# A helical minibinder for a bacterial single-stranded DNA-binding protein

The surface this binder covers on its target, a bacterial single-stranded DNA-binding protein, has two parts: a stretch of β-strands with exposed aromatic and polar side chains, and an acidic tail with a hydrophobic tip. The binder, 86 residues long, lays two helices against them.

Target sequence: MYGEATFSIIGNVGQIRQAGSTLKVSLCANYSRKDNRGNWADDPHWNTVTVFHEPTQKFIREYVRKGDMVRVTGVMREGRYDKDGETVFTHDLISLRFSRLGPKREDSEAEPQPPAPAGDDLDDKIPF

Starting binder: SSRAERRERKNAPVRARLYVKWRRMFSKRTSERAHIRREYQQEVDQNGKSKEAKAEFNQLMADSKADWQQKNAELGRQAAREEAAN

Predicted structure:
């Protein structure tokens, strides 16, 4: 008899980073909902998935960029460690399928991007 | 009413809509940075502090800051374009 613990995430890609022989990809699943005033409110939920499969890593490096909508499915693995005499449990998300959603990119470069701003925006000011 | 007041009335719906977009961007950024911090704390808890882990954390935070600066400036330019069209 076999068990199964799986996950499915549809979300926007945040950061893609190398971690040893794996890639780690952060994904934002935004559970947008209407608030009491009828306005859409964000409810972003970030999770990081780990990709071991080398052909999938190559696909991600070549075709997946920050902001892309993707669908990722895979298995959940329990992790744990000790902190101050207490056991802390984690849920490791291991990708088995990784698909980019939406239209294919053109063969040309992405749409032109505006120049970087001249000033520093550390104040978190609304720019209008 | 003055010309300036009439223009402000025309632009109020633009600013309200773009403010909602700004709030959504800001919320996503705040959540992203919280996630980066949680993962760094977990790394430290499991494997101890290291120069490599700290450097990765600093890079991830810097990338988030650069992305925010770009997107925030783009929103400002959008607002200026739409207001000029009114």
């Amino acid at each position: 008899m076999y068990g199964e613990a799986t996950f499915s995430i549809i979300g926007n890609v945040g950061q893609i980073r190398q971690a040893g022989s794996t890639l780690k990809v952060s994904l934002c699943a935004n559970y947008s909902r209407k608030d009491n005033r009828g306005n859409w409110a964000d409810d972003p939920h970030w999770n990081t998935v780990t990709v071991f499969h080398e052909p999938t890593q190559k696909f991600i490096r070549e075709y997946v960029r920050k902001g892309d909508m993707v669908r990722v499915t895979g298995v959940m693995r329990e992790g744990r460690y000790d902190k101050d005499g207490e056991t802390v449990f984690t849920h490791d998300l291991i990708s088995l399928r990784f698909s980019r959603l939406g239209p294919k990119r053109e063969d040309s470069e992405a749409e032109p991007q505006p120049p970087a701003p001249a000033g520093d925006d550390l104040d978190d000011k609304i720019p209008f | 009413s003055s010309r300036a007041e009439r223009r402000e009335r025309k632009n109020a719906p633009v600013r309200a809509r773009l403010y909602v977009k700004w709030r959504r961007m800001f919320s996503k950024r705040t959540s992203e940075r919280a996630h980066i911090r949680r993962e760094y704390q977990q790394e430290v808890d499991q494997n101890g502090k290291s120069k490599e882990a700290k450097a990765e954390f600093n890079q991830l935070m810097a990338d988030s800051k650069a992305d925010w600066q770009q997107k925030n400036a783009e929103l400002g330019r959008q607002a200026a374009r739409e207001e000029a069209a009114n």

All structures and binding effects described here come from computation, not experiment. Each trial makes one or two swaps in the parent, the best binder so far, and is judged against it.

## The middle of the first helix

Trial 1 changes histidine 35 to arginine, and the variant is predicted to bind far worse. The histidine rests against the target's Trp46 and Asn47 and hydrogen-bonds to its Thr48. The variant cannot be placed reliably, but a long, charged chain is plausibly a poor substitute for a compact ring here.

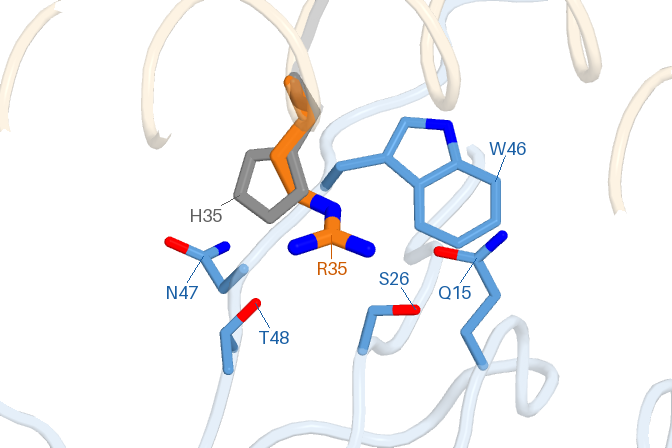
Histidine 35 to arginine, overlaid on the parent's pose near the target's Trp46, Asn47 and Thr48, with the old side chain gray, the new one orange and target residues blue. Dashes in these pictures mark polar contacts in a single prediction; a bond that most other predictions lack is treated as absent in the text.

Trial 2 combines arginine 24 to tyrosine with serine 31 to isoleucine, and ranks far lower. The arginine lies on the target's Trp40 and forms a salt bridge with its Asp42, which tyrosine cannot do. The serine touches the target's Pro44 and hydrogen-bonds to its Trp46. With no dependable model of the variant, either swap could be responsible.

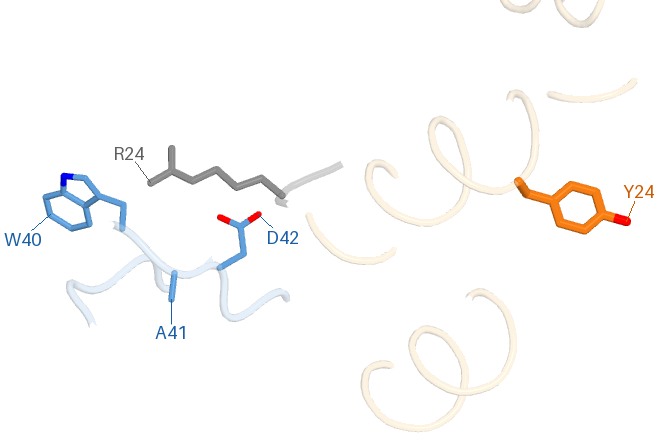
Arginine 24 to tyrosine, overlaid on the parent's pose beside the target's Trp40 and Asp42.

In trial 3, serine 27 to leucine and glutamate 32 to aspartate together give what is expected to be a much weaker binder. Ser27 only grazes the target, while Glu32 lies against the target's Trp46 and pairs with its Lys66. Aspartate may fall short, or leucine may crowd the interface; the variant's position is too uncertain to tell.

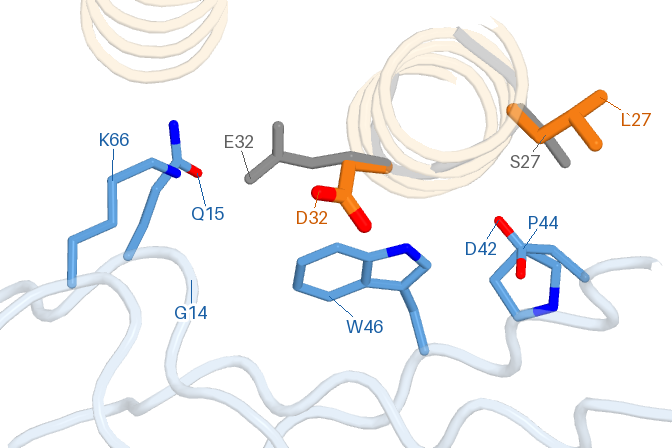
Serine 27 to leucine and glutamate 32 to aspartate, overlaid on the parent's pose near the target's Pro44, Trp46 and Lys66.

Trial 4, glutamate 32 to methionine alone, is predicted to be very harmful. Again no trustworthy complex emerges. Methionine offers length without charge, so the result suggests that an acid suits this spot near the target's Lys66.

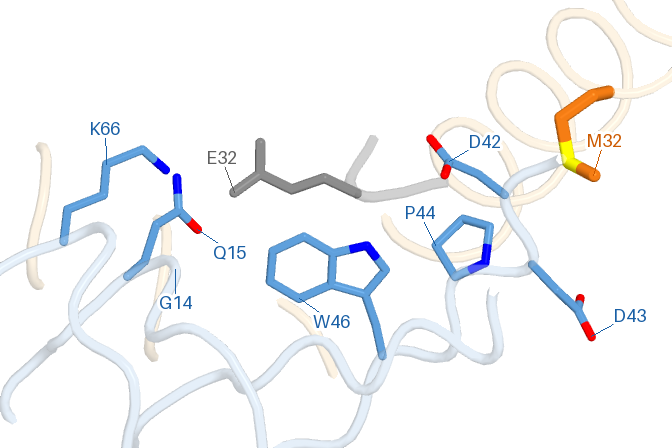
Glutamate 32 to methionine, overlaid on the parent's pose by the target's Trp46 and Lys66.

Serine 31 to phenylalanine, in trial 5, also ranks far lower, and its placement is unresolved. Like isoleucine, phenylalanine is much bulkier than serine, and there is probably little room where the helix passes the target's Pro44 and Trp46.

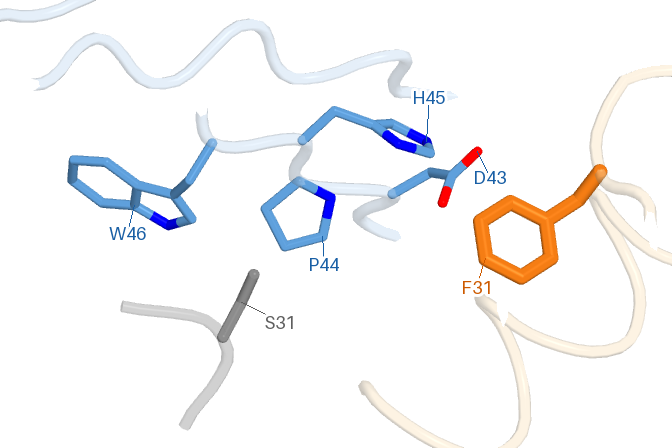
Serine 31 to phenylalanine, overlaid on the parent's pose by the target's Pro44 and Trp46.

## The edges of the interface

Trial 6 swaps glutamine 46 to methionine and is predicted to bind far worse. The glutamine sits against the target's Tyr81. Methionine could in principle do the same, so that contact does not explain why the variant finds no convincing position.

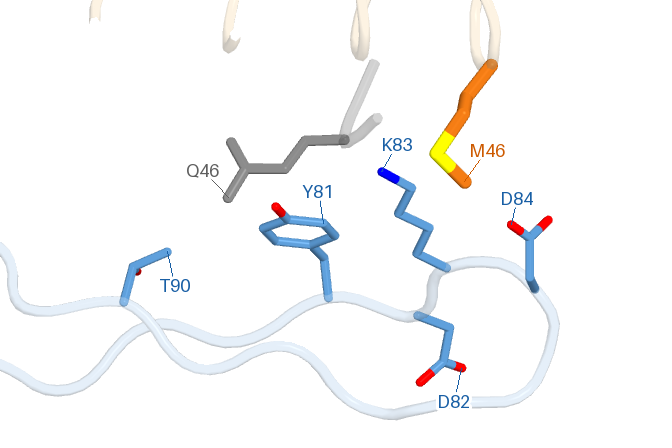
Glutamine 46 to methionine, overlaid on the parent's pose near the target's Tyr81 and Lys83.

Trial 7 changes alanine 73 to serine, and a much weaker binder is expected. This second-helix alanine has no lasting contact with the target, yet the variant cannot be placed with confidence. Serine favors helices less, but the starting prediction may simply be fragile, a reason to read all these early losses cautiously.

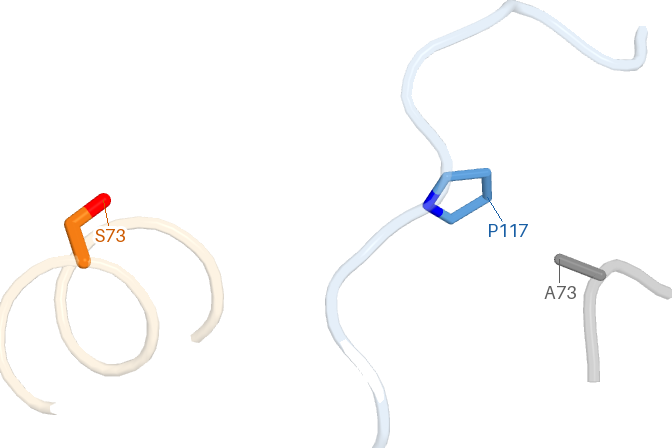
Alanine 73 to serine, overlaid on the parent's pose with the target's Pro117.

## Around the target's Trp46 and Tyr81

Trial 8 pairs lysine 28 to methionine with glutamate 83 to methionine, and is predicted to bind better. The lysine lies on the target's Cys28 and Trp46, whereas Met28 lies on its Asn12 and Cys28. An uncharged chain may settle more easily against these strands. Binder position 83 makes no steady contact before or after, though its share in the gain is untested. Both swaps enter the parent.

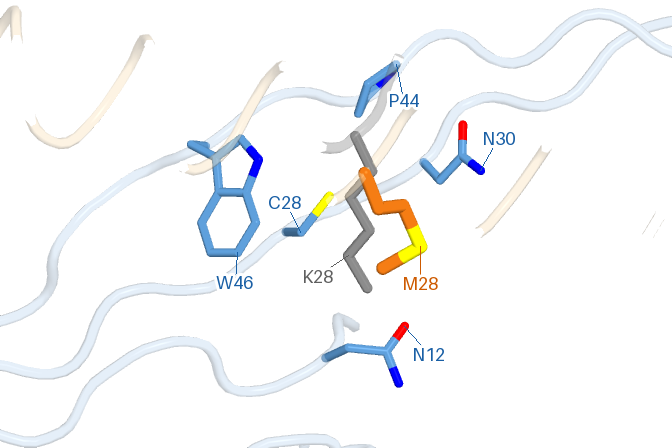
Lysine 28 to methionine among the target's Asn12, Cys28 and Trp46.

Histidine 35 to alanine, in trial 9, is predicted to be very harmful. Alanine still touches the target's Trp46 but loses the contact with its Asn47 and the hydrogen bond to its Thr48. Since both a longer and a shorter residue fare badly, the site appears to need histidine's particular shape and polarity.

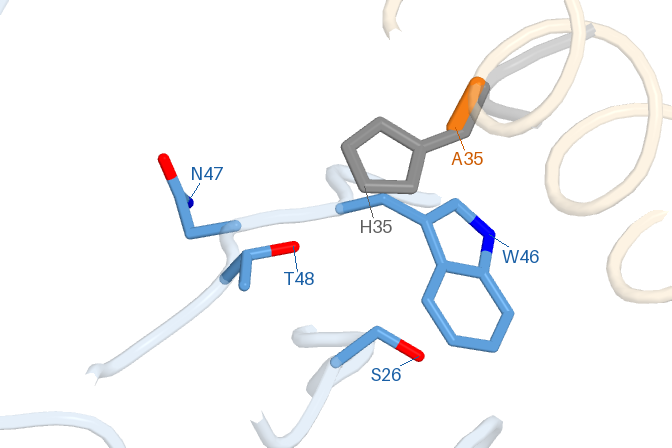
Histidine 35 to alanine beside the target's Trp46, Asn47 and Thr48.

Trial 10, glutamine 46 to serine, ranks about level with the parent and is not adopted. Serine keeps the contact with the target's Tyr81, although the binder's Ile36 slips off the target's Gln15. Glutamine's full length seems unnecessary.

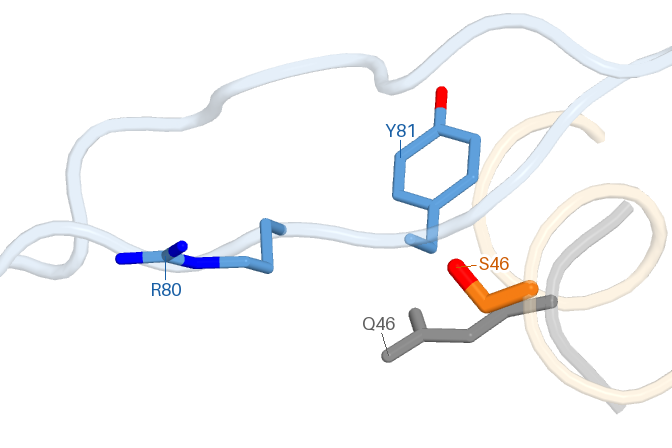
Glutamine 46 to serine next to the target's Tyr81.

Trial 11 makes the swaps glutamate 32 to arginine and arginine 33 to leucine, and is expected to be a weaker binder. Arg32 still lies on the target's Trp46 but brings a positive charge close to its Lys66. Leu33 gives up a salt bridge to the target's Asp123, which gains a hydrogen bond from the binder's Gln69. The binder's His35 also loses its bond to the target's Thr48. Either change of charge could contribute.

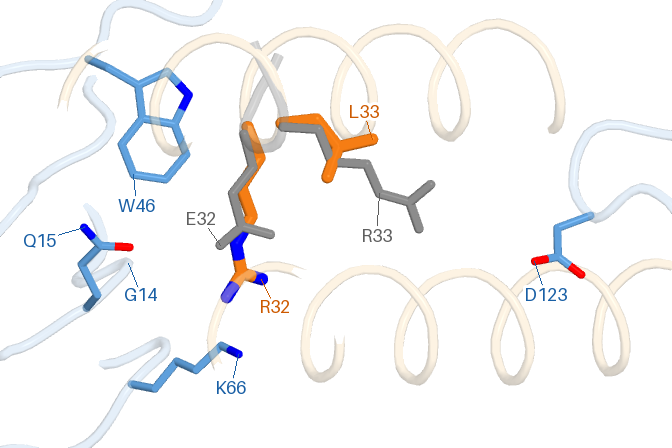
Glutamate 32 to arginine and arginine 33 to leucine, with the target's Trp46, Lys66 and Asp123.

## The target's Gln15, Arg17 and Thr48

With leucine 60 to arginine, trial 12 ranks higher and becomes the parent. On the second helix, Arg60 keeps leucine's contacts with the target's Gln15 and Arg17, including a backbone hydrogen bond to Gln15, and adds a side-chain bond to that glutamine. This apparently outweighs the like charge of Arg17 nearby and the loss of its salt bridge to the binder's Glu39.

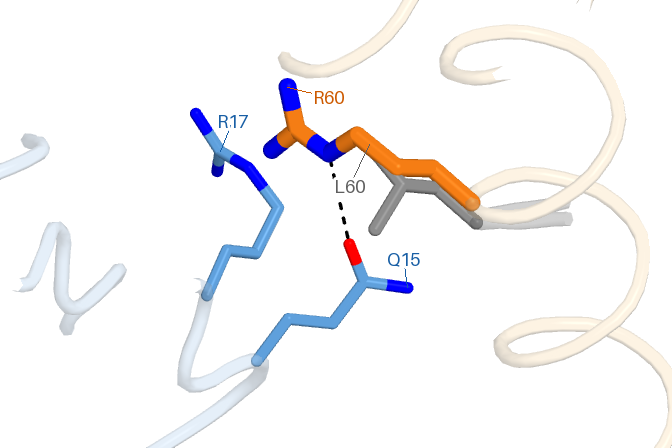
Leucine 60 to arginine against the target's Gln15 and Arg17.

Trial 13 joins arginine 23 to histidine with glutamate 39 to asparagine, and is predicted to bind far worse. His23 loses the arginine's hydrogen bond to the backbone of the target's Trp40. The shorter Asn39 only brushes the target's Thr48, to which glutamate hydrogen-bonds. The binder's Met28 and His35 shift contacts too, suggesting that the helix sits differently.

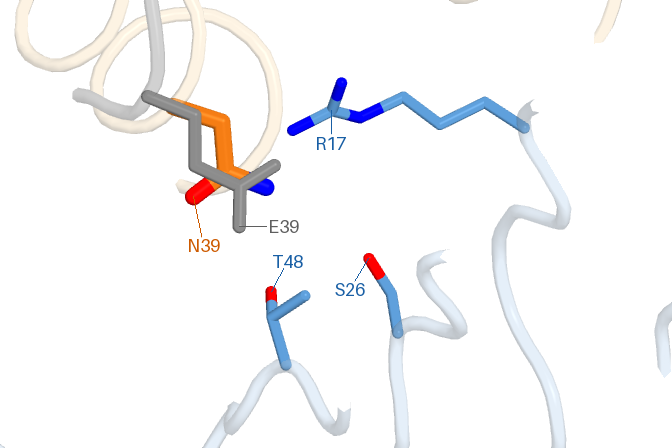
Glutamate 39 to asparagine near the target's Arg17, Ser26 and Thr48.

## Along the target's tail

In trial 14, arginine 23 to isoleucine with phenylalanine 26 to leucine is predicted to be harmless but no improvement, so the parent stays. Leu26 scarcely reaches the target's Asp124, which the binder's Trp22 now touches. Ile23 also forfeits the bond to the target's Trp40. That bond therefore looks dispensable, which points to position 39 as the likelier problem in trial 13.

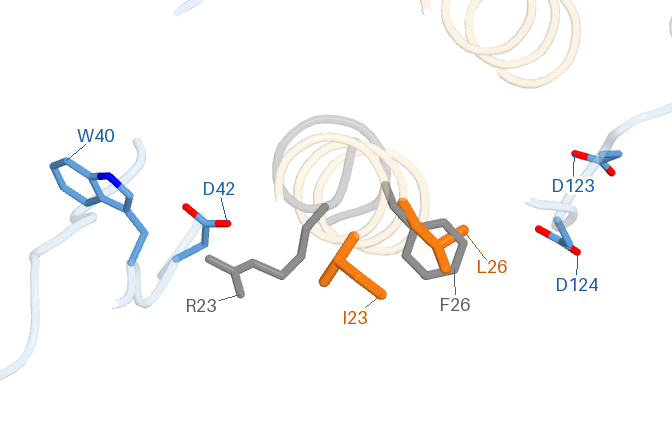
Arginine 23 to isoleucine and phenylalanine 26 to leucine, with the target's Trp40 and Asp124.

Trial 15, tyrosine 19 to methionine plus isoleucine 36 to histidine, ranks lower. Met19 retains the contacts with the target's Ile126 and Phe128, and His36 gains a hydrogen bond to its Gln15. However, the binder's Arg33 and Trp68 lose contacts with the target's Asp123. A looser hold on the tail may be the cost, though neither swap can be singled out.

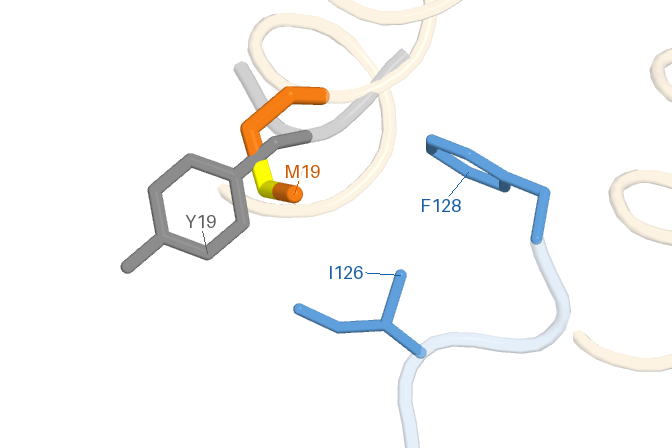
Tyrosine 19 to methionine beside the target's Ile126 and Phe128.

Trial 16 changes glycine 76 to valine and arginine 77 to tyrosine, and is expected to bind about as well as the parent. Valine makes fuller contact with the target's Pro127, while tyrosine loses a faint touch on its Pro114. Polar links to the target's Asp123 and Lys125 lapse, perhaps offsetting the added packing. Neither swap is kept.

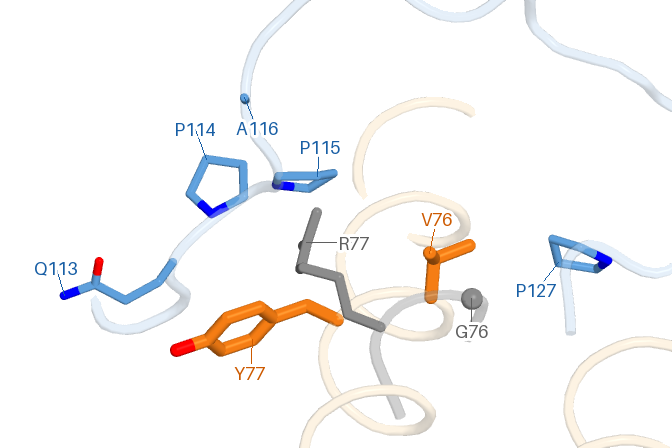
Glycine 76 to valine and arginine 77 to tyrosine, with the target's Pro114 and Pro127.

## The target's Pro44 and Tyr81

Trial 17 combines serine 31 to glycine with glutamine 46 to lysine, and is predicted to bind better. Glycine gives up serine's contact with the target's Pro44 and hydrogen bond to its Trp46, while the binder's Met28 regains a lapsed contact with the target's Asn12. Lys46 stays against the target's Tyr81. Removing a side chain may let the helix sit closer, and lysine suits an aromatic neighbor, but their effects are not separated. Both swaps are kept.

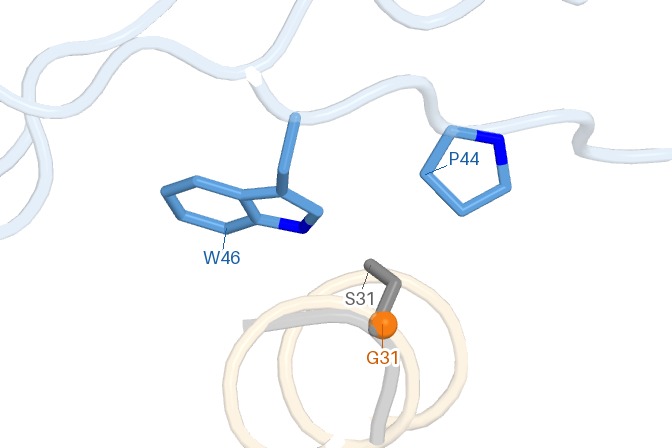
Serine 31 to glycine beside the target's Pro44 and Trp46.

## What this target wants from a binder

The best design is that of trial 17, carrying Met28, Gly31, Lys46, Arg60 and Met83. It is predicted to bind far better than the starting binder, and its interface is modelled with confidence.

Final binder: SSRAERRERKNAPVRARLYVKWRRMFSMRTGERAHIRREYQQEVDKNGKSKEAKAEFNQRMADSKADWQQKNAELGRQAAREMAAN

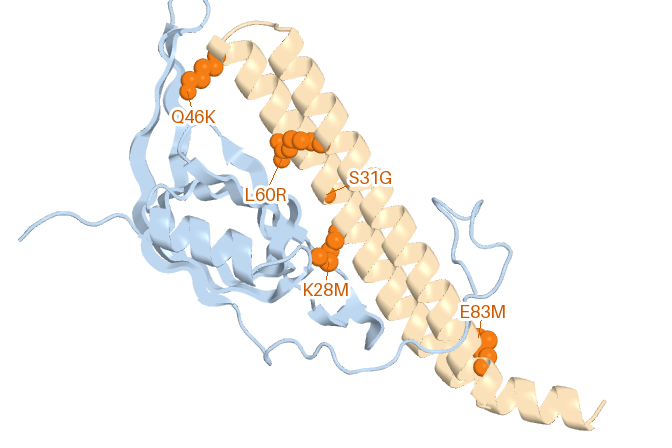
The whole final complex, with the target pale blue, the binder pale orange and the side chains that differ from the start as orange spheres.

On the strands, the predictions favor histidine at binder position 35, against the target's Trp46, Asn47 and Thr48, flanked by glutamates at 32 and 39. They favor a very small residue at 31 and, from a paired swap, methionine at 28. Position 46 accepts polar side chains beside the target's Tyr81, and arginine at 60 suits the target's Gln15.

In the modelled complex, the binder's Leu18, Tyr19, Trp22, Leu75 and Ala79 cradle the hydrophobic tip of the tail, while its Arg29 pairs with the target's Asp124 and its Trp68 and Asn72 bond to the tail's backbone. Of these, only Tyr19 is varied, so their importance is inferred mainly from structure.

The predictions argue against replacing the binder's His35, adding bulk at 31, removing the acid at 32 or placing methionine at 46, and, less certainly, against shortening its Glu39 or loosening its hold on the target's Asp123.